# A nanobody against a bacterial universal stress protein

How does a small protein grip a surface that mixes charge with grease? This site on a bacterial universal stress protein spans helices and strands, where carboxylates and lysines lie among aromatic and aliphatic side chains. A nanobody binding here must replace the water around the charged groups with suitable partners while fitting against the nonpolar ones.

Target sequence: MFKKILIVVDNSEVMKDAVEYTTTLFPDAFFYLFSIINLGSFSGFYTKAVYKEMNQLSQETFLMLEGLLEKKSIQFTTETEVGDPVSEVLSFARNNGVDLIVMETHAGITANKIKLGKTTFSMIMHSSIPVLLLGEDLKPNPSPRILHPTTGSKYSELATQITGEVAAQWKSTIDVLVLSGDKESVKTRVEGILANSKAKGNFSFAEHGKEVSSVISQASNADIIIGSRGSPRKSYKLRFIFRPLALDPHIRLIVAFLPKPFLLVCD

Starting nanobody: DVQLQASGGGSVQAGGSLRLSCVASQNIVGTVEMGWYRQVPGSQRERVALIYRDRIDYAGSVEGRFTISRDNAKNSIYLQMNNLKPEDSAVYYCRANLDWLYWGQGTQVTVSS

Predicted structure:
Amino acid sequence: MFKKILIVVDNSEVMKDAVEYTTTLFPDAFFYLFSIINLGSFSGFYTKAVYKEMNQLSQETFLMLEGLLEKKSIQFTTETEVGDPVSEVLSFARNNGVDLIVMETHAGITANKIKLGKTTFSMIMHSSIPVLLLGEDLKPNPSPRILHPTTGSKYSELATQITGEVAAQWKSTIDVLVLSGDKESVKTRVEGILANSKAKGNFSFAEHGKEVSSVISQASNADIIIGSRGSPRKSYKLRFIFRPLALDPHIRLIVAFLPKPFLLVCD
Amino acid sequence: DVQLQASGGGSVQAGGSLRLSCVASQNIVGTVEMGWYRQVPGSQRERVALIYRDRIDYAGSVEGRFTISRDNAKNSIYLQMNNLKPEDSAVYYCRANLDWLYWGQGTQVTVSS
Repeated sequence: MFKKILIVVDNSEVMKDAVEYTTTLFPDAFFYLFSIINLGSFSGFYTKAVYKEMNQLSQETFLMLEGLLEKKSIQFTTETEVGDPVSEVLSFARNNGVDLIVMETHAGITANKIKLGKTTFSMIMHSSIPVLLLGEDLKPNPSPRILHPTTGSKYSELATQITGEVAAQWKSTIDVLVLSGDKESVKTRVEGILANSKAKGNFSFAEHGKEVSSVISQASNADIIIGSRGSPRKSYKLRFIFRPLALDPHIRLIVAFLPKPFLLVCD
Repeated sequence: DVQLQASGGGSVQAGGSLRLSCVASQNIVGTVEMGWYRQVPGSQRERVALIYRDRIDYAGSVEGRFTISRDNAKNSIYLQMNNLKPEDSAVYYCRANLDWLYWGQGTQVTVSS
């Protein structure tokens, strides 16, 4: 169960909705509201003026979020840093025992191209802990219907375990979509993992070559998707050569096109 | 620019206590986010304690042992460190978040077993 949750705070109009959504799912967690001021290429005498403006906006956003969280009796703290967003979030998460990172995705806005925000993509590629990706039009739901796409491999076991645990807590249904592998073997393995949380899944099976379209089709009946990023990187040389391919192309497409919250399990 | 002067470090045996002080060169205590951070060589700085308006927060590793406080009249923040452990050994820095992130010069804390 997630106990220490980091929310990447920006100054977007939807930040209140993201916090409301997340705290509805995890009302007993401790929250870090984390703002990173990325000065990028700013330098010289403008740097402090830019920082001051960005910091003032962040502090105004914090005050609004603090009011929301205090009314809900949710425990939290705030943190401001300067630097690269991905580096700062992952370092903070490691040092403070954060077990879930929550961030907005800025994907799928352009009609004819797949675009995943640079920070979102880099976070997905480098995180060692789960990342909850939130889109627009969030609707708080304490009992969301779960879609769990899985291959049943050992690399997806943590995602299946998390699915069972949160489904028990949320009292949610689980639709398991098996993407590959032997149907009976994968079903039995997934059922065994879900049973540790006394959870049961409704199973369906994707046809070979239709994995992404099957997830997209079934997502219309789900409120949240929980899946695995895939195999951990093992060989430095092989992983470095295939770094652009380290993120499963199916996951990239699913995150980019689906307007659903996506809990991506990274380990 | 704001200058922060940290002091109060030293050597102590495990279970001992130390009190750190940080004096700001401008009247900012009570109005801006301030905190104590620590760094072990080869690692990034980590936050130990934060004070901002009526909110005080601690890292889990020090909660119950460390206490941050402020004295607006002396333009200072403090860190009372009790029941010190060898893993608390680090250089401690104070920070203020104003029109920049201002850091004090570090003060060394060494806890021997």

Each chain is numbered sequentially, without an antibody numbering scheme. All structures and binding effects here are computed and would need confirming by experiment.

The nanobody uses both its framework and its complementarity-determining regions (CDRs). Framework Y37 and R47 meet the target's strand at E79, CDR2 reaches target E70 and F76, and CDR3 W100 rests against target L39, T47, K48 and Y51. Each variant is built from and compared with the parent, the best design so far.

## R95Q

The R95Q variant is predicted to be a far weaker binder than the parent. In CDR3, R95 forms salt bridges with target E79 and E81 and a hydrogen bond to the target's T80 backbone. Glutamine is shorter and neutral, so it probably cannot compensate these neighboring negative charges. The variant has no reliable bound model, and the starting design stays.

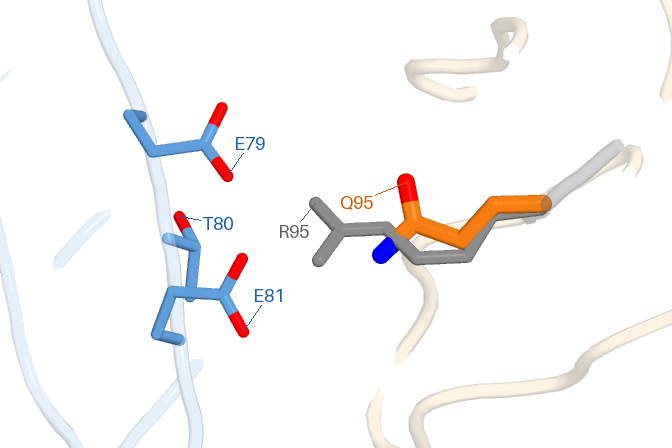
R95Q is overlaid on the parent's pose near target E79, T80 and E81, with the old side chain gray, the new one orange and target residues blue. The close-ups each come from a single predicted structure, whose polar contacts are dashed; a bond that most other predictions lack is treated as absent in the text.

## Y52R

The predicted affinity of Y52R comes out far ahead of the parent's. Tyrosine at this CDR2 position only grazes target Q59, whereas arginine forms a salt bridge with E66 on the same helix. Binder R55 also gains a hydrogen bond to the target's F76 backbone, while binder R47 loses its packing on target E79. A long cation reaching a carboxylate plausibly explains the gain. Y52R becomes the parent.

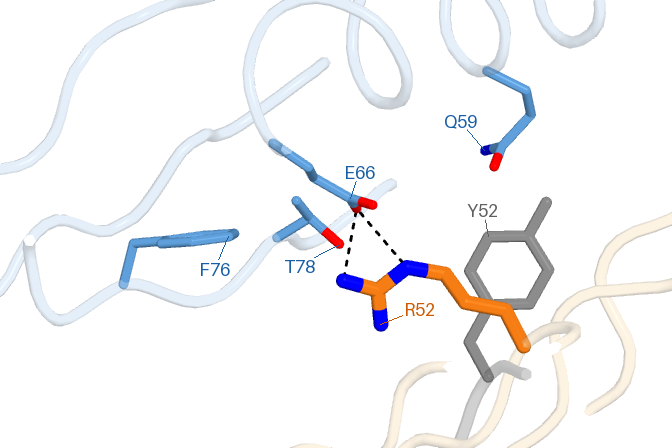
Y52R is shown with target Q59, E66, F76 and T78.

## R52G+R53Q+D57K

Modelled binding with R52G+R53Q+D57K worsens sharply. These CDR2 replacements remove the arginine paired with target E66, neutralize another lying loosely by target L63, and reverse the charge of the residue hydrogen-bonded to target T77. No dependable pose emerges, and the blame cannot be divided among them. The parent is kept.

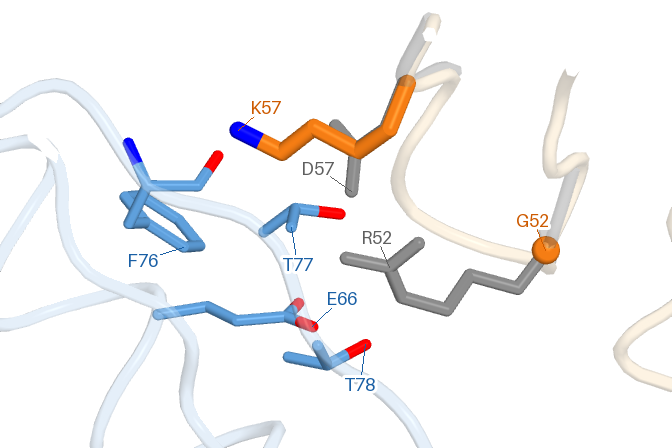
R52G and D57K are overlaid on the parent's pose beside target E66, F76, T77 and T78.

## L98A

In the L98A variant, the predicted bond with the target is stronger than in the parent. CDR3 L98 hydrogen-bonds to target N55 through its backbone, while alanine only brushes target Y51 and N55. Elsewhere, binder R53 gains a hydrogen bond to target Q59. The local contacts do not explain the improvement, though a smaller side chain may let the loops settle differently. L98A is carried forward.

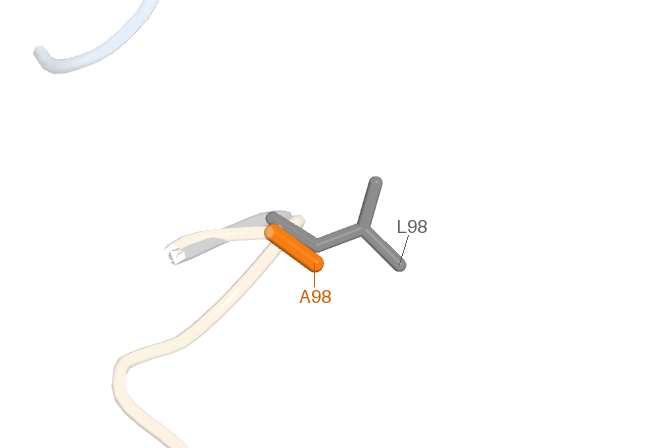
L98A is shown with no target residue near enough to draw.

## L50H

In silico, L50H looks like a downgrade. Leucine and histidine at this CDR2 position both make only glancing contact with target T77 and T78. The hydrogen bond to target Q59 passes from binder R53 to binder E33, but that exchange offers no clear reason for the loss. L50 stays in the parent.

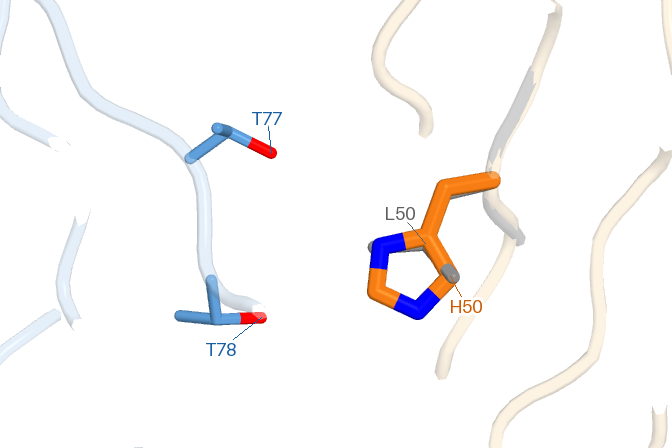
L50H is shown beside target T77 and T78.

## L101M

Built from the same parent, L101M is predicted to be the weaker binder. CDR3 L101 packs against target Y51, E81 and V82. The unbranched methionine keeps V82 and picks up T80 but leaves Y51 and E81, and binder R53 loses its hydrogen bond to target Q59. Losing the aromatic contact may contribute in this setting. The replacement is not adopted.

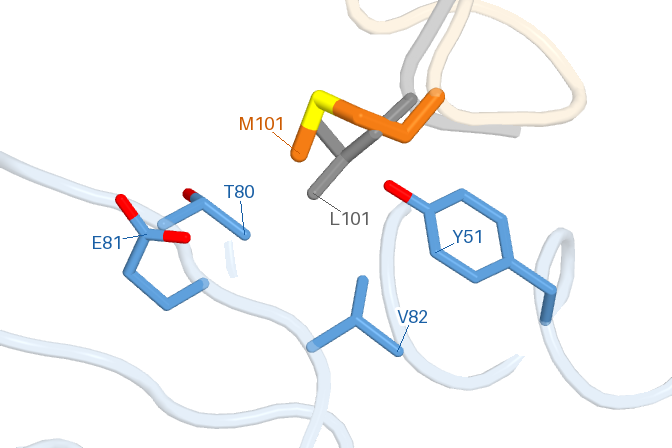
L101M is shown among target Y51, T80, E81 and V82.

## R52Y

The R52Y variant is expected to bind far more weakly than the parent. Restoring tyrosine gives up the salt bridge to target E66 and a hydrogen bond to target T78, leaving a faint touch on Q59. Binder R55 takes over E66 and T78 but abandons target E70 and the F76 backbone, and binder R53 releases target Q59. One arginine apparently cannot do the work of two along this helix. R52 is retained.

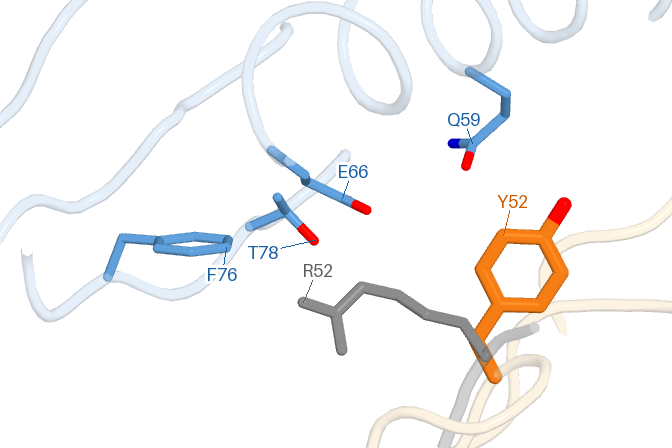
R52Y is shown with target Q59, E66, F76 and T78.

## L50H+D57H+L101M

The computed affinity of L50H+D57H+L101M comes out ahead of the parent's. In CDR2, H57 trades aspartate's hydrogen bond to target T77 for packing across target F30, Y32 and T77, a surface that could suit a flat ring. H50 remains peripheral, and M101 now packs on target Y51 as well as T80 and V82. Binder E33 gains hydrogen bonds to target Q59 and T80, though it sits near the like-charged E79, while binder R52 and R53 lose theirs to target T78 and Q59, respectively.

L50H and L101M each lower predicted binding alone, so it is tempting to credit D57H. However, it is never tested alone, and the replacements may depend on each other. All three enter the parent.

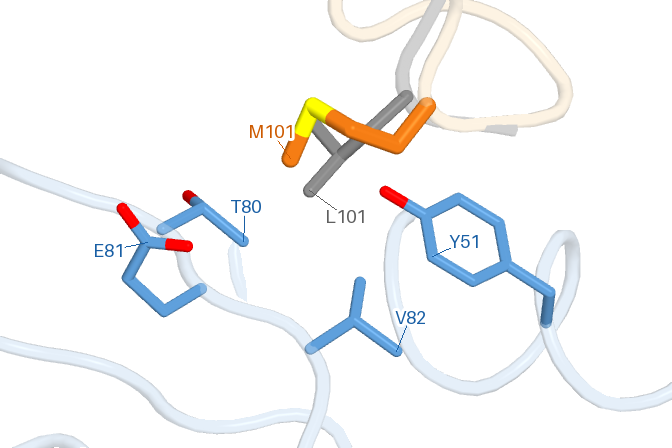
The L101M replacement in this variant is shown with target Y51, T80, E81 and V82.

## R95K

Predicted binding with R95K holds about level. Lysine preserves the salt bridges to target E79 and E81 and the hydrogen bond to the T80 backbone. Added contacts from binder E33, H50 and N97 to the same strand bring no clear advantage. Read alongside R95Q, this suggests that positive charge matters more here than arginine's particular shape. The parent keeps R95.

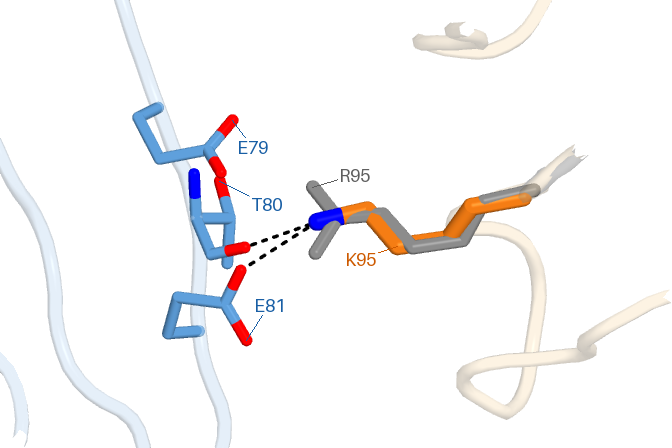
R95K is shown facing target E79, T80 and E81.

## E33H

In the E33H variant, the modelled bond with the target is far weaker than in the parent. CDR1 E33 hydrogen-bonds to target Q59 and T80, linking helix and strand, whereas histidine merely skims target T78. Binder R52 also loses packing on target F62, and binder H57 on target Y32. The glutamate's hydrogen bonds seem to outweigh any repulsion from target E79, so E33 stays.

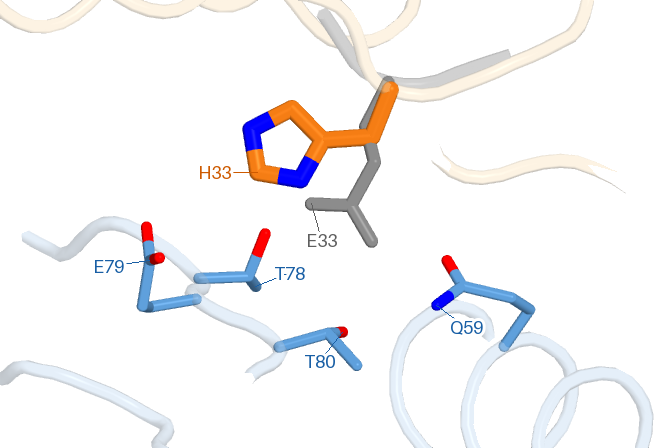
E33H is shown near target Q59, T78, E79 and T80.

## A98T+D99Y+Y102P

By computation, A98T+D99Y+Y102P looks like a large downgrade. In the parent's CDR3, the A98 backbone hydrogen-bonds to target N55, D99 pairs with target K48 and packs on K52, and Y102 hydrogen-bonds to K48. The variant yields no trustworthy pose. Losing partners for K48 or constraining the loop with proline could each matter, but the effects are not separated. None is carried forward.

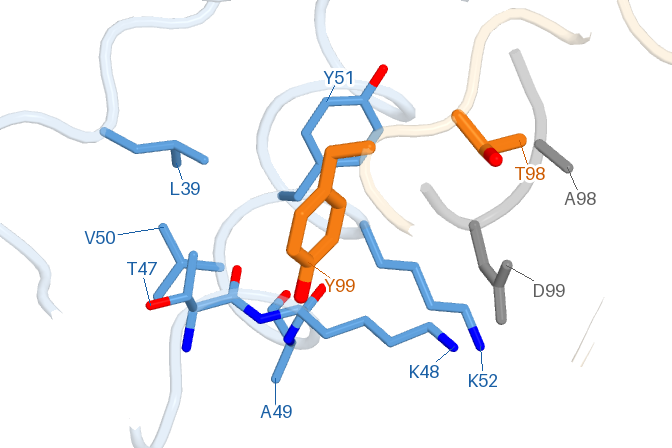
A98T and D99Y are overlaid on the parent's pose near target L39 and the stretch from T47 to K52.

## R52Y+R55K+D99Y

The R52Y+R55K+D99Y variant is predicted to be much the weaker binder of it and its parent. Y52 contacts target Q59 but loses F62 and E66. K55 keeps the salt bridge to target E70 without packing on F76, and Y99 keeps target K52 but cannot form a salt bridge with K48. R52Y is costly alone in an earlier parent, so the shares of the other replacements remain uncertain. The parent stands.

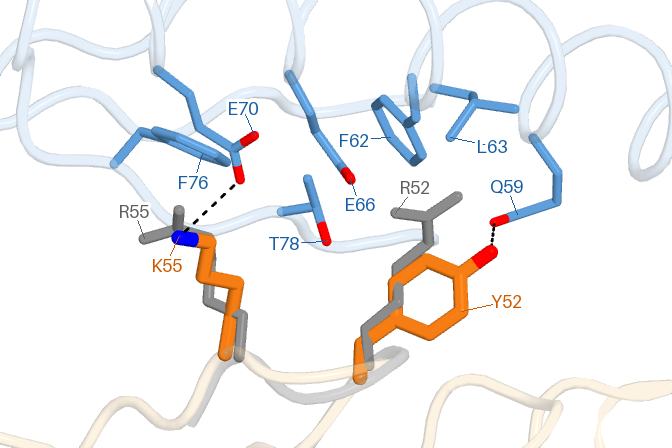
R52Y and R55K are shown with target Q59, F62, L63, E66, E70, F76 and T78.

## M101L

The M101L variant is predicted to bind about as well as the parent. Leucine packs on target Y51 and V82, and its lost contact with target T80 is picked up by binder N97. Methionine therefore seems unnecessary for the earlier combined gain, and the preference at this position appears to depend on the surrounding residues. M101 stays.

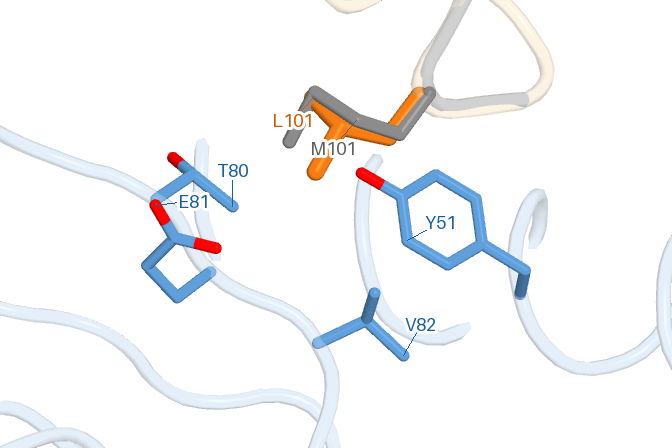
M101L is shown among target Y51, T80, E81 and V82.

## N97Y

The expected affinity of N97Y falls far behind the parent's. The compact amide of CDR3 N97 hydrogen-bonds to target Y51 and N55. A tyrosine ring probably crowds this space and cannot reproduce that geometry, although no reliable pose is available to show it. N97 is kept.

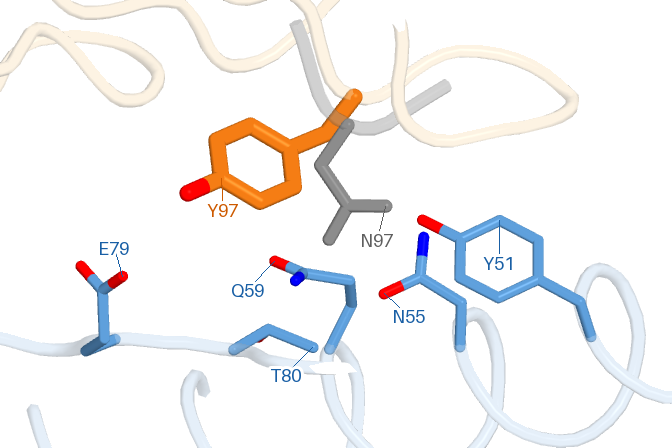
N97Y is overlaid on the parent's pose near target Y51, N55, Q59, E79 and T80.

## R55G

Computed binding with R55G worsens greatly. CDR2 R55 forms a salt bridge with target E70 and packs on F76, while glycine makes no lasting contact. Binder E33 also loses its hydrogen bonds, and binder D54 lies close to the like-charged target E66. Removing the arginine seems to unsettle the interface beyond its immediate neighbors. R55 remains.

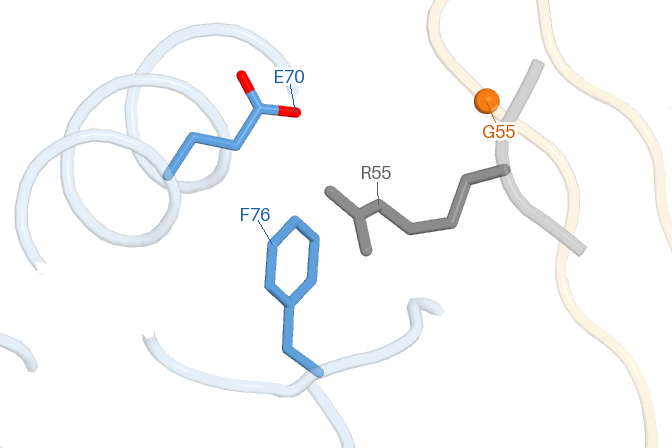
R55G is shown beside target E70 and F76.

## R53K

In the R53K variant, the predicted bond with the target is about as strong as in the parent. CDR2 R53 now packs on target L63 and forms a salt bridge with E66. Lysine keeps the salt bridge but drops the packing, which suggests that the L63 contact adds little. The parent is unchanged.

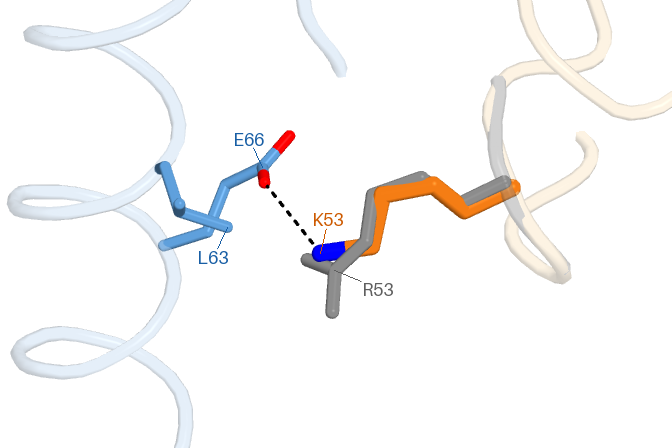
R53K is shown next to target L63 and E66.

## R52T

Checked in silico, R52T looks like a downgrade. The parent's arginine hydrogen-bonds to target Q59, packs on F62 and pairs with E66, whereas the short threonine only grazes target T78. Binder R53 also loses target L63 and E66, and binder D54 approaches that carboxylate. As with tyrosine, the likely problem is the lack of a long, positive side chain. R52 stays.

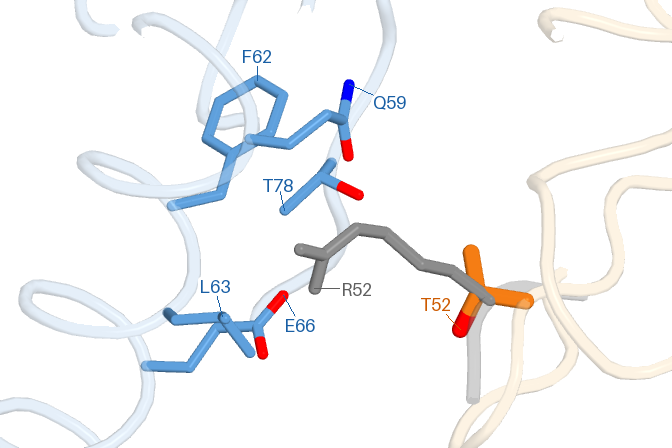
R52T is shown with target Q59, F62, L63, E66 and T78.

## The resulting design

The best design carries L50H+Y52R+D57H+L98A+L101M. Its interface is modelled with confidence, and it is predicted to bind far better than the starting nanobody.

Final sequence: DVQLQASGGGSVQAGGSLRLSCVASQNIVGTVEMGWYRQVPGSQRERVAHIRRDRIHYAGSVEGRFTISRDNAKNSIYLQMNNLKPEDSAVYYCRANADWMYWGQGTQVTVSS

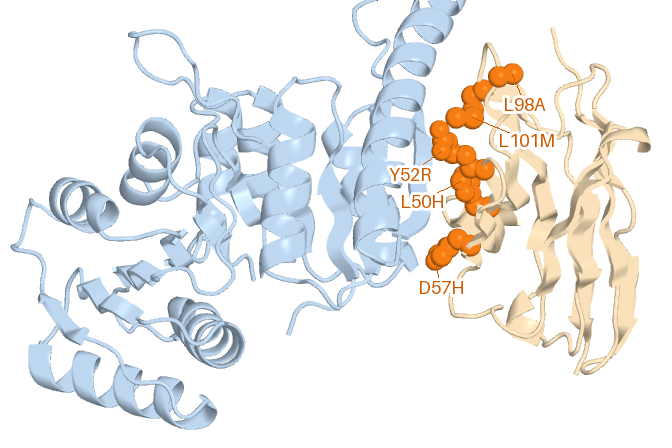
The final complex shows the target in pale blue and the binder in pale orange, with side chains that differ from the start as orange spheres.

## What this target wants from a binder

The predictions favor long, positive side chains facing the target's glutamates: arginine at binder 52 for E66, arginine at 55 for E70, and arginine or lysine at 95 for E79 and E81. Either cation also serves at 53. Between these, they favor the hydrogen bonds of binder E33 to target Q59 and T80, and of binder N97 to target Y51 and N55.

Alanine is favored over leucine at binder 98, and leucine or methionine suits 101 in the final setting. Histidines at 50 and 57 are supported only as part of a combination. Binder W100, Y37 and R47 make persistent contacts but are never replaced, so their importance is untested.

The predictions argue against removing the positive charge at binder 52, 55 or 95, placing histidine at 33 or tyrosine at 97, and changing 98, 99 and 102 together as tried here, where CDR3 meets target K48 and N55.